Design review of an antibody Fv against a capsid protein

Target capsid protein: MIPYVLEGGVVAAAEVTIVKTPLIGPNLMFTSLSVLAMDDDNIIATFIEIGIINGTKLIPIDSTPGPFPANTSMTIYWPCMLGAGQGIYAKFSTPTDGDRLTVISHGILEKAVAYDFRASRMGP

Starting heavy chain (HC) and light chain (LC) variable domains, each numbered sequentially: VH: QVQLVQSGAEVKKPGSSVKVSCKASGYTFTYYLMNWVRQAPGQGLEWMGWIDPARDKTYYNPKFKGRVTITADKSTSTAYMELSSLRSEDTAVYYCARPDIETDGWYWGQGTTVTVSS VL: DIVMTQSPDSLAVSLGERATINCRSSQSVQDSQGDNYLEWYQQKPGQPPKLLIYKASNRASGVPDRFSGSGSGTDFTLTISSLQAEDVAVYYCFHQFGTPRTFGGGTKVEIK

Computed backbone of the complex, before any changes:
Amino acid sequence: MIPYVLEGGVVAAAEVTIVKTPLIGPNLMFTSLSVLAMDDDNIIATFIEIGIINGTKLIPIDSTPGPFPANTSMTIYWPCMLGAGQGIYAKFSTPTDGDRLTVISHGILEKAVAYDFRASRMGP
Amino acid sequence: QVQLVQSGAEVKKPGSSVKVSCKASGYTFTYYLMNWVRQAPGQGLEWMGWIDPARDKTYYNPKFKGRVTITADKSTSTAYMELSSLRSEDTAVYYCARPDIETDGWYWGQGTTVTVSS
Amino acid sequence: DIVMTQSPDSLAVSLGERATINCRSSQSVQDSQGDNYLEWYQQKPGQPPKLLIYKASNRASGVPDRFSGSGSGTDFTLTISSLQAEDVAVYYCFHQFGTPRTFGGGTKVEIK
Repeated sequence: MIPYVLEGGVVAAAEVTIVKTPLIGPNLMFTSLSVLAMDDDNIIATFIEIGIINGTKLIPIDSTPGPFPANTSMTIYWPCMLGAGQGIYAKFSTPTDGDRLTVISHGILEKAVAYDFRASRMGP
Repeated sequence: QVQLVQSGAEVKKPGSSVKVSCKASGYTFTYYLMNWVRQAPGQGLEWMGWIDPARDKTYYNPKFKGRVTITADKSTSTAYMELSSLRSEDTAVYYCARPDIETDGWYWGQGTTVTVSS
Repeated sequence: DIVMTQSPDSLAVSLGERATINCRSSQSVQDSQGDNYLEWYQQKPGQPPKLLIYKASNRASGVPDRFSGSGSGTDFTLTISSLQAEDVAVYYCFHQFGTPRTFGGGTKVEIK
């Protein structure tokens, strides 16, 4: 297992813009310790929602209304385990066109371990 | 429940102005842009512009810049669109719309019919 | 400005048959993450537009699964797999990739 930073970024272009991290690869697991969402302009995003990408679905975890003071971000401390095909997103309402939007999670990356309940049986 | 309730139909003479209102409820007015769109009879949809009520900042479609003014009153959660120097071609249904954070699409008002005739 | 070009302008399809509507943008509406800021709206006479598809391929809540969207970048398609009587409407593509936002010219779908 290793400390890892899961990060995504996008330049705002829509009235609702979603920033996504890469998805966790096959046979890997990421344990998220914290998630931070940030707009590089201090007054533009008026609502931020952080959640999990699960395949094609977005599952909200938490949100906070704005306005956001200069150089601040929404941060959550929600331990969350992500497997293959999962990731983290931040959804921003009303960012200014051209704002740099970022989502960052600090956590632990490790190999996924398959568990086989059949192996618990005993034979002669 | 999000609701956008627009002012009633108007009949105007050429050369005059019209101001259409859009009263928002069921959400925090300053969190979302308010868009304005029009549709002339038998024609397609045409985006006119938006206002960011939190910053009191507007963007207008260049086609309408100079004749359209979009404003917002935060105390009443109401957006306004004023179109000046009306012509018969401005006869249309005018809609307000705001984004839906769940779908990135829009919630639409019921529309306001503006008829410009002599 | 991104120009949205729809084809055809009108389409007559027999009940139960497949309807296909195309939309082409003059510039890419895809962001660096691969999201396409392209929407499809349905509008019936006397009503405001109703969202069918967002982000090019996602059905809005309550939209029947006979409606599907596909495409990326500059070329997009709305498909109605089995046309029903209630699907008679005008369909618009629309982009939210920067300003100004623009609609396509519309496609009128009728029963043949």

All structures and binding effects here are computed, and none is measured.

Step 1. The first substitutions are HC Y32L, L33Y and E102D. HC Y32 grazes target T46, S93 and T94, HC L33 rests against target E15 and T94, and HC E102 just reaches target K91. Together they are predicted to help binding, and the variant becomes the working design. HC L32 stays peripheral, Y33 adds a backbone hydrogen bond to target E15, and D102 forms a salt bridge with target K91. HC R55 and D104 gain hydrogen bonds to target T94 and the V16 backbone, respectively, while LC R101 loses its salt bridge to target E15. The added polar contacts may explain the gain, but no substitution is isolated.

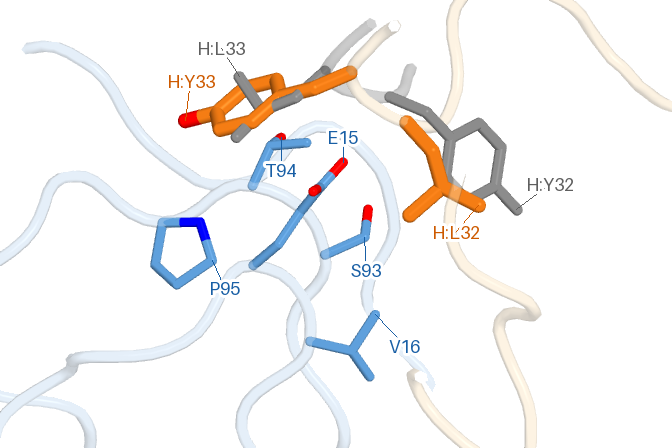
HC L33Y and Y32L near target E15, V16, S93 and T94, with old side chains gray, new ones orange and target residues blue. These views use one predicted model apiece and draw its polar contacts as dashes; only those that persist from model to model count as bonds in the text.

Step 2. HC Y31N and Y33W come with LC K55M. HC Y31 lies against target F47 and P65, HC Y33 against target E15 and T94, and LC K55 brushes target I18. The variant is a worse predicted binder than the working design. HC W33 keeps the tyrosine's contacts, but N31 retains only a backbone hydrogen bond to target S93, and LC M55 makes no lasting contact. LC T99 and R101 also lose their links to target D97. A small amide probably cannot replace a ring on the nonpolar F47 and P65 patch.

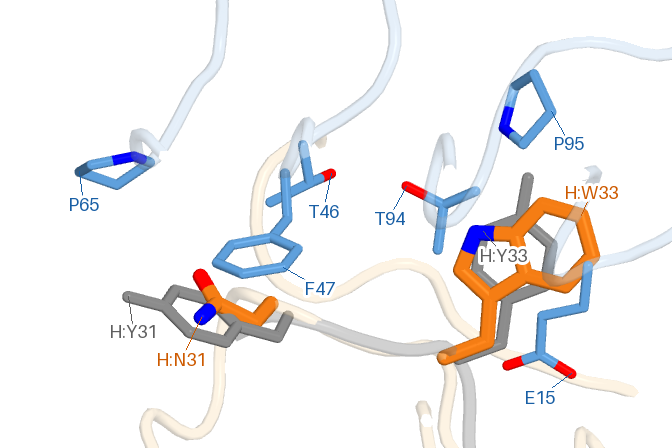
HC Y31N and Y33W near target E15, F47, P65 and T94.

Step 3. HC R55T is combined with LC Q33S and F97I. HC R55 leans on target I43 and hydrogen-bonds to I44 and T94. LC Q33 covers target V10 and V19 and bonds to the I18 and K20 backbone, while LC F97 sits on target A13. The prediction is a far worse binder, with no reliable placement on the target. Threonine and serine may be too short to reach the backbone groups that arginine and glutamine engage.

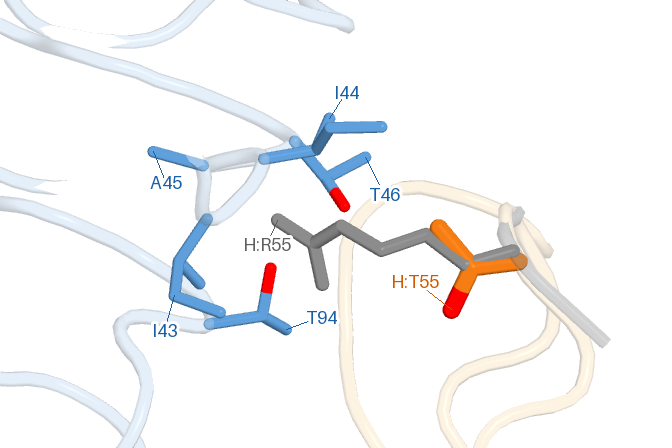
HC R55T near target I43, I44 and T94.

Step 4. HC Y33F and LC Y37Q alter the tyrosines lying against target E15 and T94, and target A14, respectively. Their modelled effect is much weaker binding. No dependable complex emerges, so there are no new contacts to inspect. Phenylalanine keeps the ring whereas glutamine removes it, making the LC substitution a plausible but unproven cause.

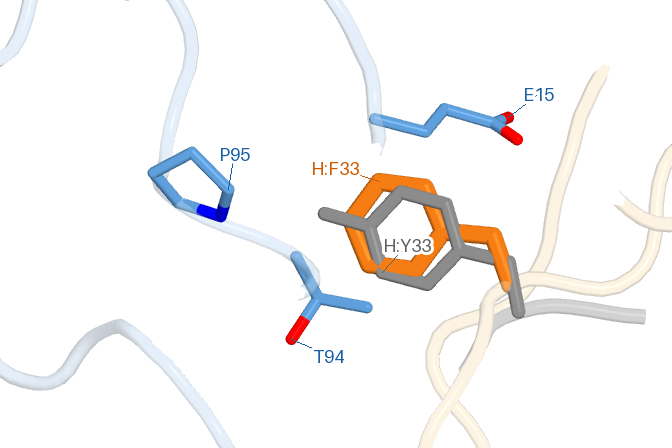
HC Y33F near target E15, T94 and P95.

Step 5. Next are HC D52T, in CDR-H2, and LC D35M, in CDR-L1. HC D52 only skims target T46, while LC D35 forms a salt bridge with target K20. Introduced together, they give a severely compromised predicted affinity, and the binding orientation is uncertain. Methionine cannot pair with the lysine's charge, which may account for the loss, although the branched threonine could also disturb its loop.

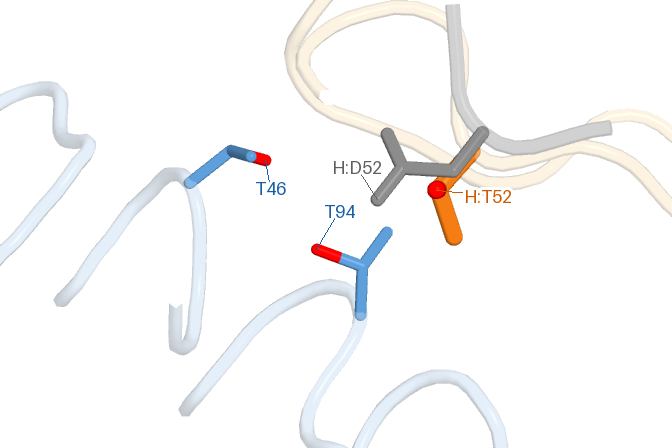
HC D52T near target T46 and T94.

Step 6. HC D100N accompanies LC S32A and D35Y. HC D100 grazes target V16, LC S32 grazes target G9 and V10, and LC D35 pairs with target K20. The computation flags a large affinity loss. HC N100 and LC A32 make little or no contact, while LC Y35 lies along target I18 and K20 and hydrogen-bonds to the lysine. LC Q33 trades its bond to target I18 for one to G9, and HC N35 and D104 lose their bonds to target E15 and V16. With step 5, this suggests that neutral contact is a poor replacement for the K20 salt bridge.

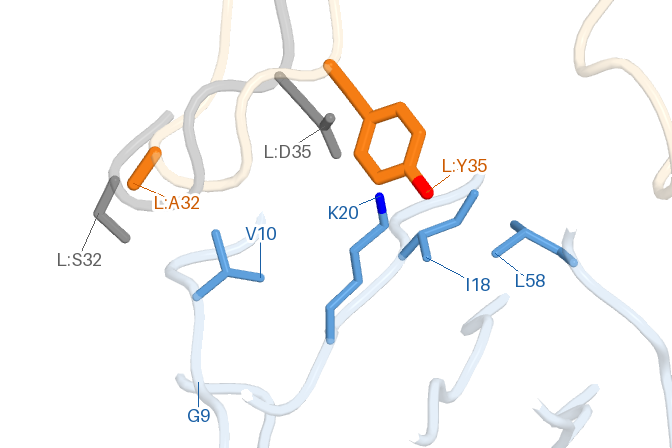
LC D35Y and S32A near target G9, V10, I18 and K20.

Step 7. Consider HC N35L with LC F97I and G98V. HC N35 hydrogen-bonds to target E15, LC F97 rests on target A13, and LC G98 pairs with that alanine backbone to backbone. The set is predicted to hurt binding badly, and the model cannot settle on a complex. Leucine offers the glutamate no hydrogen bond, and valine may crowd the close backbone approach. LC F97I, shared with step 3, is also a suspect.

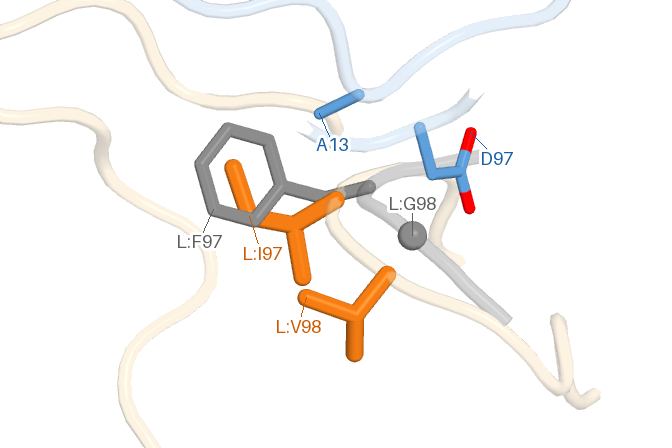
LC F97I and G98V near target A13 and D97, overlaid on the working design's pose.

Step 8. LC D31F and G98W replace an aspartate against target V10 and the glycine bonded to target A13. The variant is expected to bind far worse than the working design, and its position on the target is unresolved. As in step 7, a side chain at LC 98 may obstruct the backbone pairing or distort CDR-L3, though the phenylalanine could contribute.

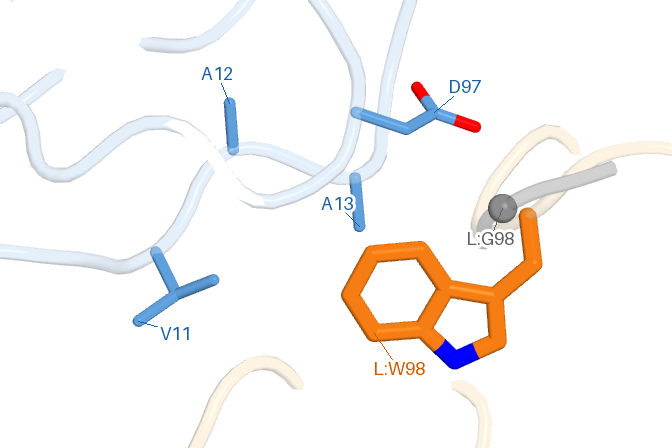
LC G98W near target V11, A12, A13 and D97, overlaid on the working design's pose.

Step 9. HC I101W, in CDR-H3, comes with LC F97Y, in CDR-L3. HC I101 touches target V16 and F47 and bonds through its backbone to K91, while LC F97 rests on target A13. The result is a better predicted binder, which becomes the working design. HC W101 keeps those contacts, spreads across target E49, K91, F92 and S93, and hydrogen-bonds to E49. LC Y97 still sits on A13, while HC N35 and D104 lose their bonds to target E15 and V16. The broad indole with its NH donor seems suited to this partly polar strand surface, although it is not tested alone.

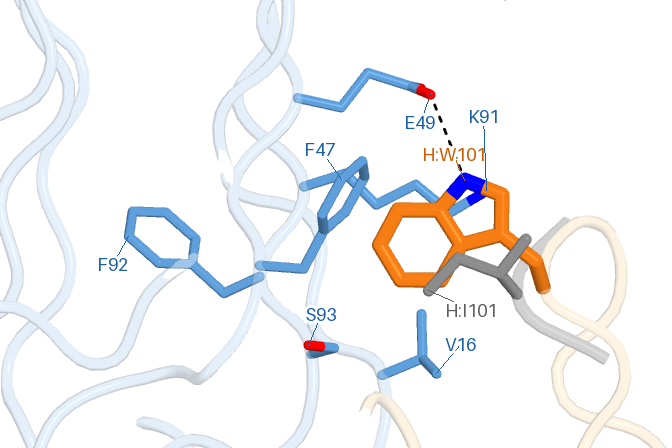
HC I101W near target V16, F47, E49, K91, F92 and S93.

Step 10. HC D104L and LC Y37E change the residues against target V16 and A14, respectively. Their computed effect is reduced binding. Both replacements keep those partners, but HC W101 slips off target F92 and LC T99 loses a hydrogen bond to target D97. The direct contacts do not explain the decline. Removing an acid near target K91, or adding one beside the nonpolar A14, may be unfavorable.

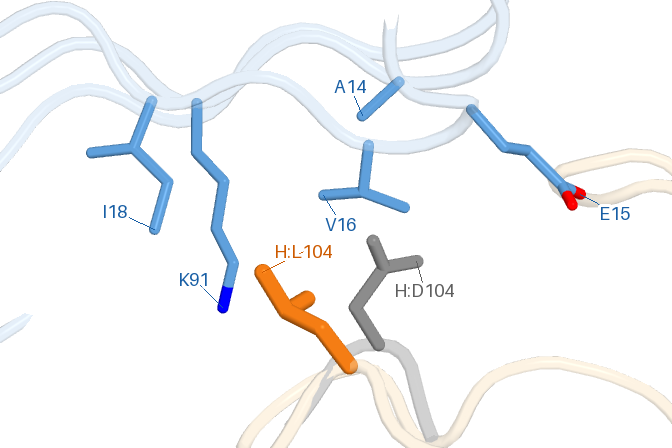
HC D104L near target E15, V16, I18 and K91.

Step 11. HC Y33K and W101H join LC S32M. HC Y33 lies against target E15 and T94, HC W101 spans the surface around target V16, F47 and E49, and LC S32 brushes target G9 and V10. Predicted affinity is compromised. HC H101 keeps target F47 and K91 and hydrogen-bonds to S93, but gives up V16, E49 and F92. HC K33 and Y31 lose backbone bonds to target E15 and S93, respectively, and LC M32 remains marginal. The smaller ring at HC 101 probably covers too little surface.

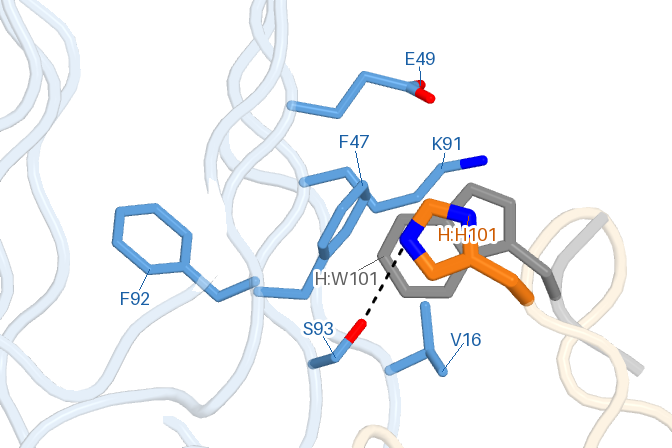
HC W101H near target V16, F47, E49, K91 and S93.

Step 12. HC D102A is tried with LC D31N and R101Y. HC D102 now only grazes target K91, LC D31 touches target V10, and LC R101 forms a salt bridge with target D97. The model flags a steep affinity loss and finds no convincing binding arrangement. Every substitution removes a charge, and the arginine's may matter most, given the acidic target E15 and D97 nearby.

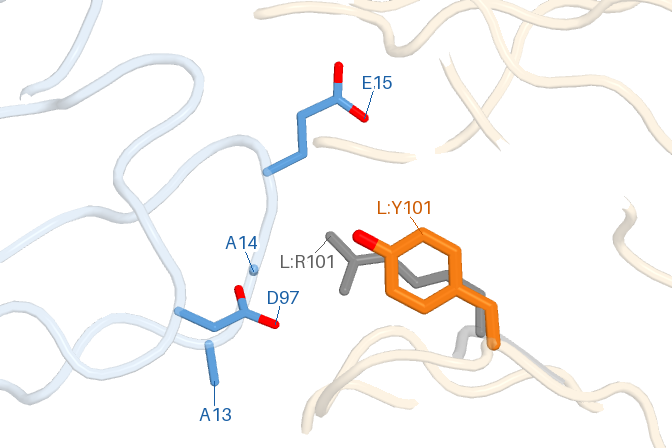
LC R101Y near target A13, E15 and D97, overlaid on the working design's pose.

Step 13. Take HC D52N and D104E. HC D52 has no persistent target contact, and D104 rests on target V16. The pair is predicted to help binding and is carried into the working design. HC N52 meets target T94, while E104 keeps V16 and adds a salt bridge to target K91, plausibly through its longer reach. HC N35 regains its bond to target E15, and HC Y33 exchanges its E15 backbone bond for bonds to the target T94 and P95 backbone. HC R55 loses a bond to T94, and HC P99 leaves E15. With so much rearranged, neither substitution earns sole credit.

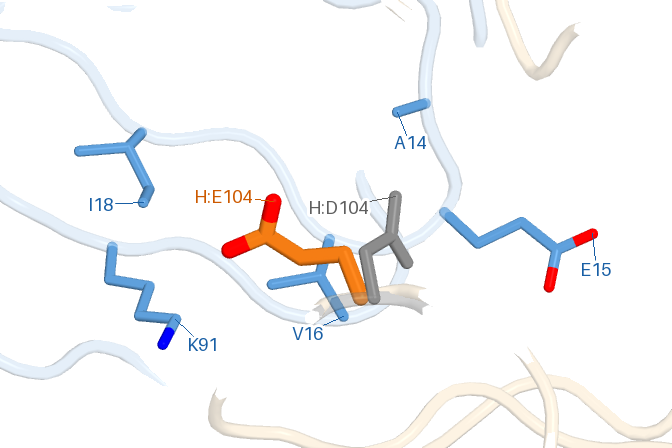
HC D104E near target E15, V16, I18 and K91.

Step 14. HC Y33A removes the ring against target E15 and T94, along with the bonds to T94 and P95, while LC Y97F restores phenylalanine at target A13. The variant is predicted to bind about as well as the working design, which is retained. HC A33 still touches E15, LC F97 keeps A13, and HC E104 loses its salt bridge. HC W50 now contacts target T94 and may compensate. In this background, neither tyrosine appears essential.

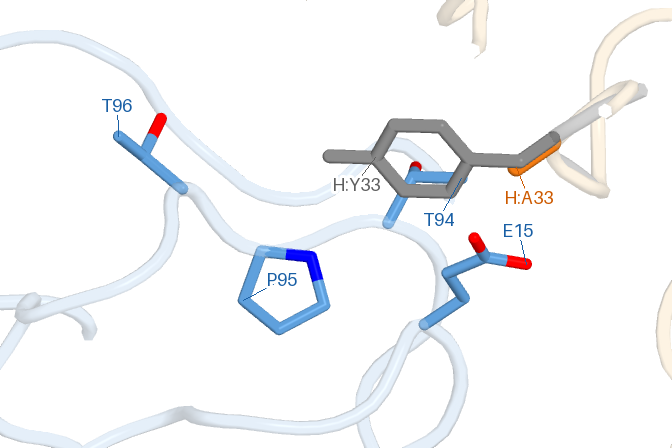
HC Y33A near target E15, T94, P95 and T96.

The best design is that of step 13, carrying HC Y32L, L33Y, D52N, I101W, E102D and D104E, with LC F97Y. It is predicted to bind far better than the start, with a confidently modelled interface.

Final sequences: VH: QVQLVQSGAEVKKPGSSVKVSCKASGYTFTYLYMNWVRQAPGQGLEWMGWINPARDKTYYNPKFKGRVTITADKSTSTAYMELSSLRSEDTAVYYCARPDWDTEGWYWGQGTTVTVSS VL: DIVMTQSPDSLAVSLGERATINCRSSQSVQDSQGDNYLEWYQQKPGQPPKLLIYKASNRASGVPDRFSGSGSGTDFTLTISSLQAEDVAVYYCFHQYGTPRTFGGGTKVEIK

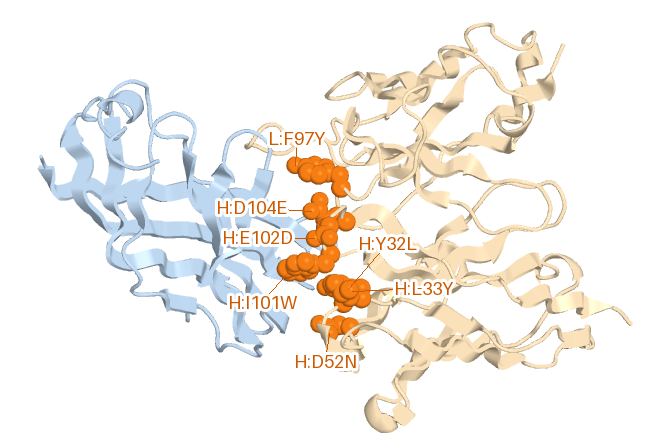
The final complex, with the target pale blue, the binder pale orange and side chains that differ from the start as orange spheres.

The predictions favor aromatic cover on the target's nonpolar patches: tryptophan at HC 101 over V16, F47 and E49, tyrosine at HC 31 over F47 and P65, and rings at LC 97 and LC 37 against A13 and A14. They favor complementary charges, with LC D35 at target K20, HC E104 at target K91, and LC R101 at target E15 and D97. Long polar side chains at HC 55 and LC 33 reach the target backbone, and asparagines at HC 35 and 52 suit target E15 and T94. HC 33 appears more forgiving. Since every substitution is tested in company, the cautions are inferences: avoid adding a side chain at LC G98, neutralizing LC D35 or R101, shrinking HC W101 or Y31, and shortening HC R55 or LC Q33.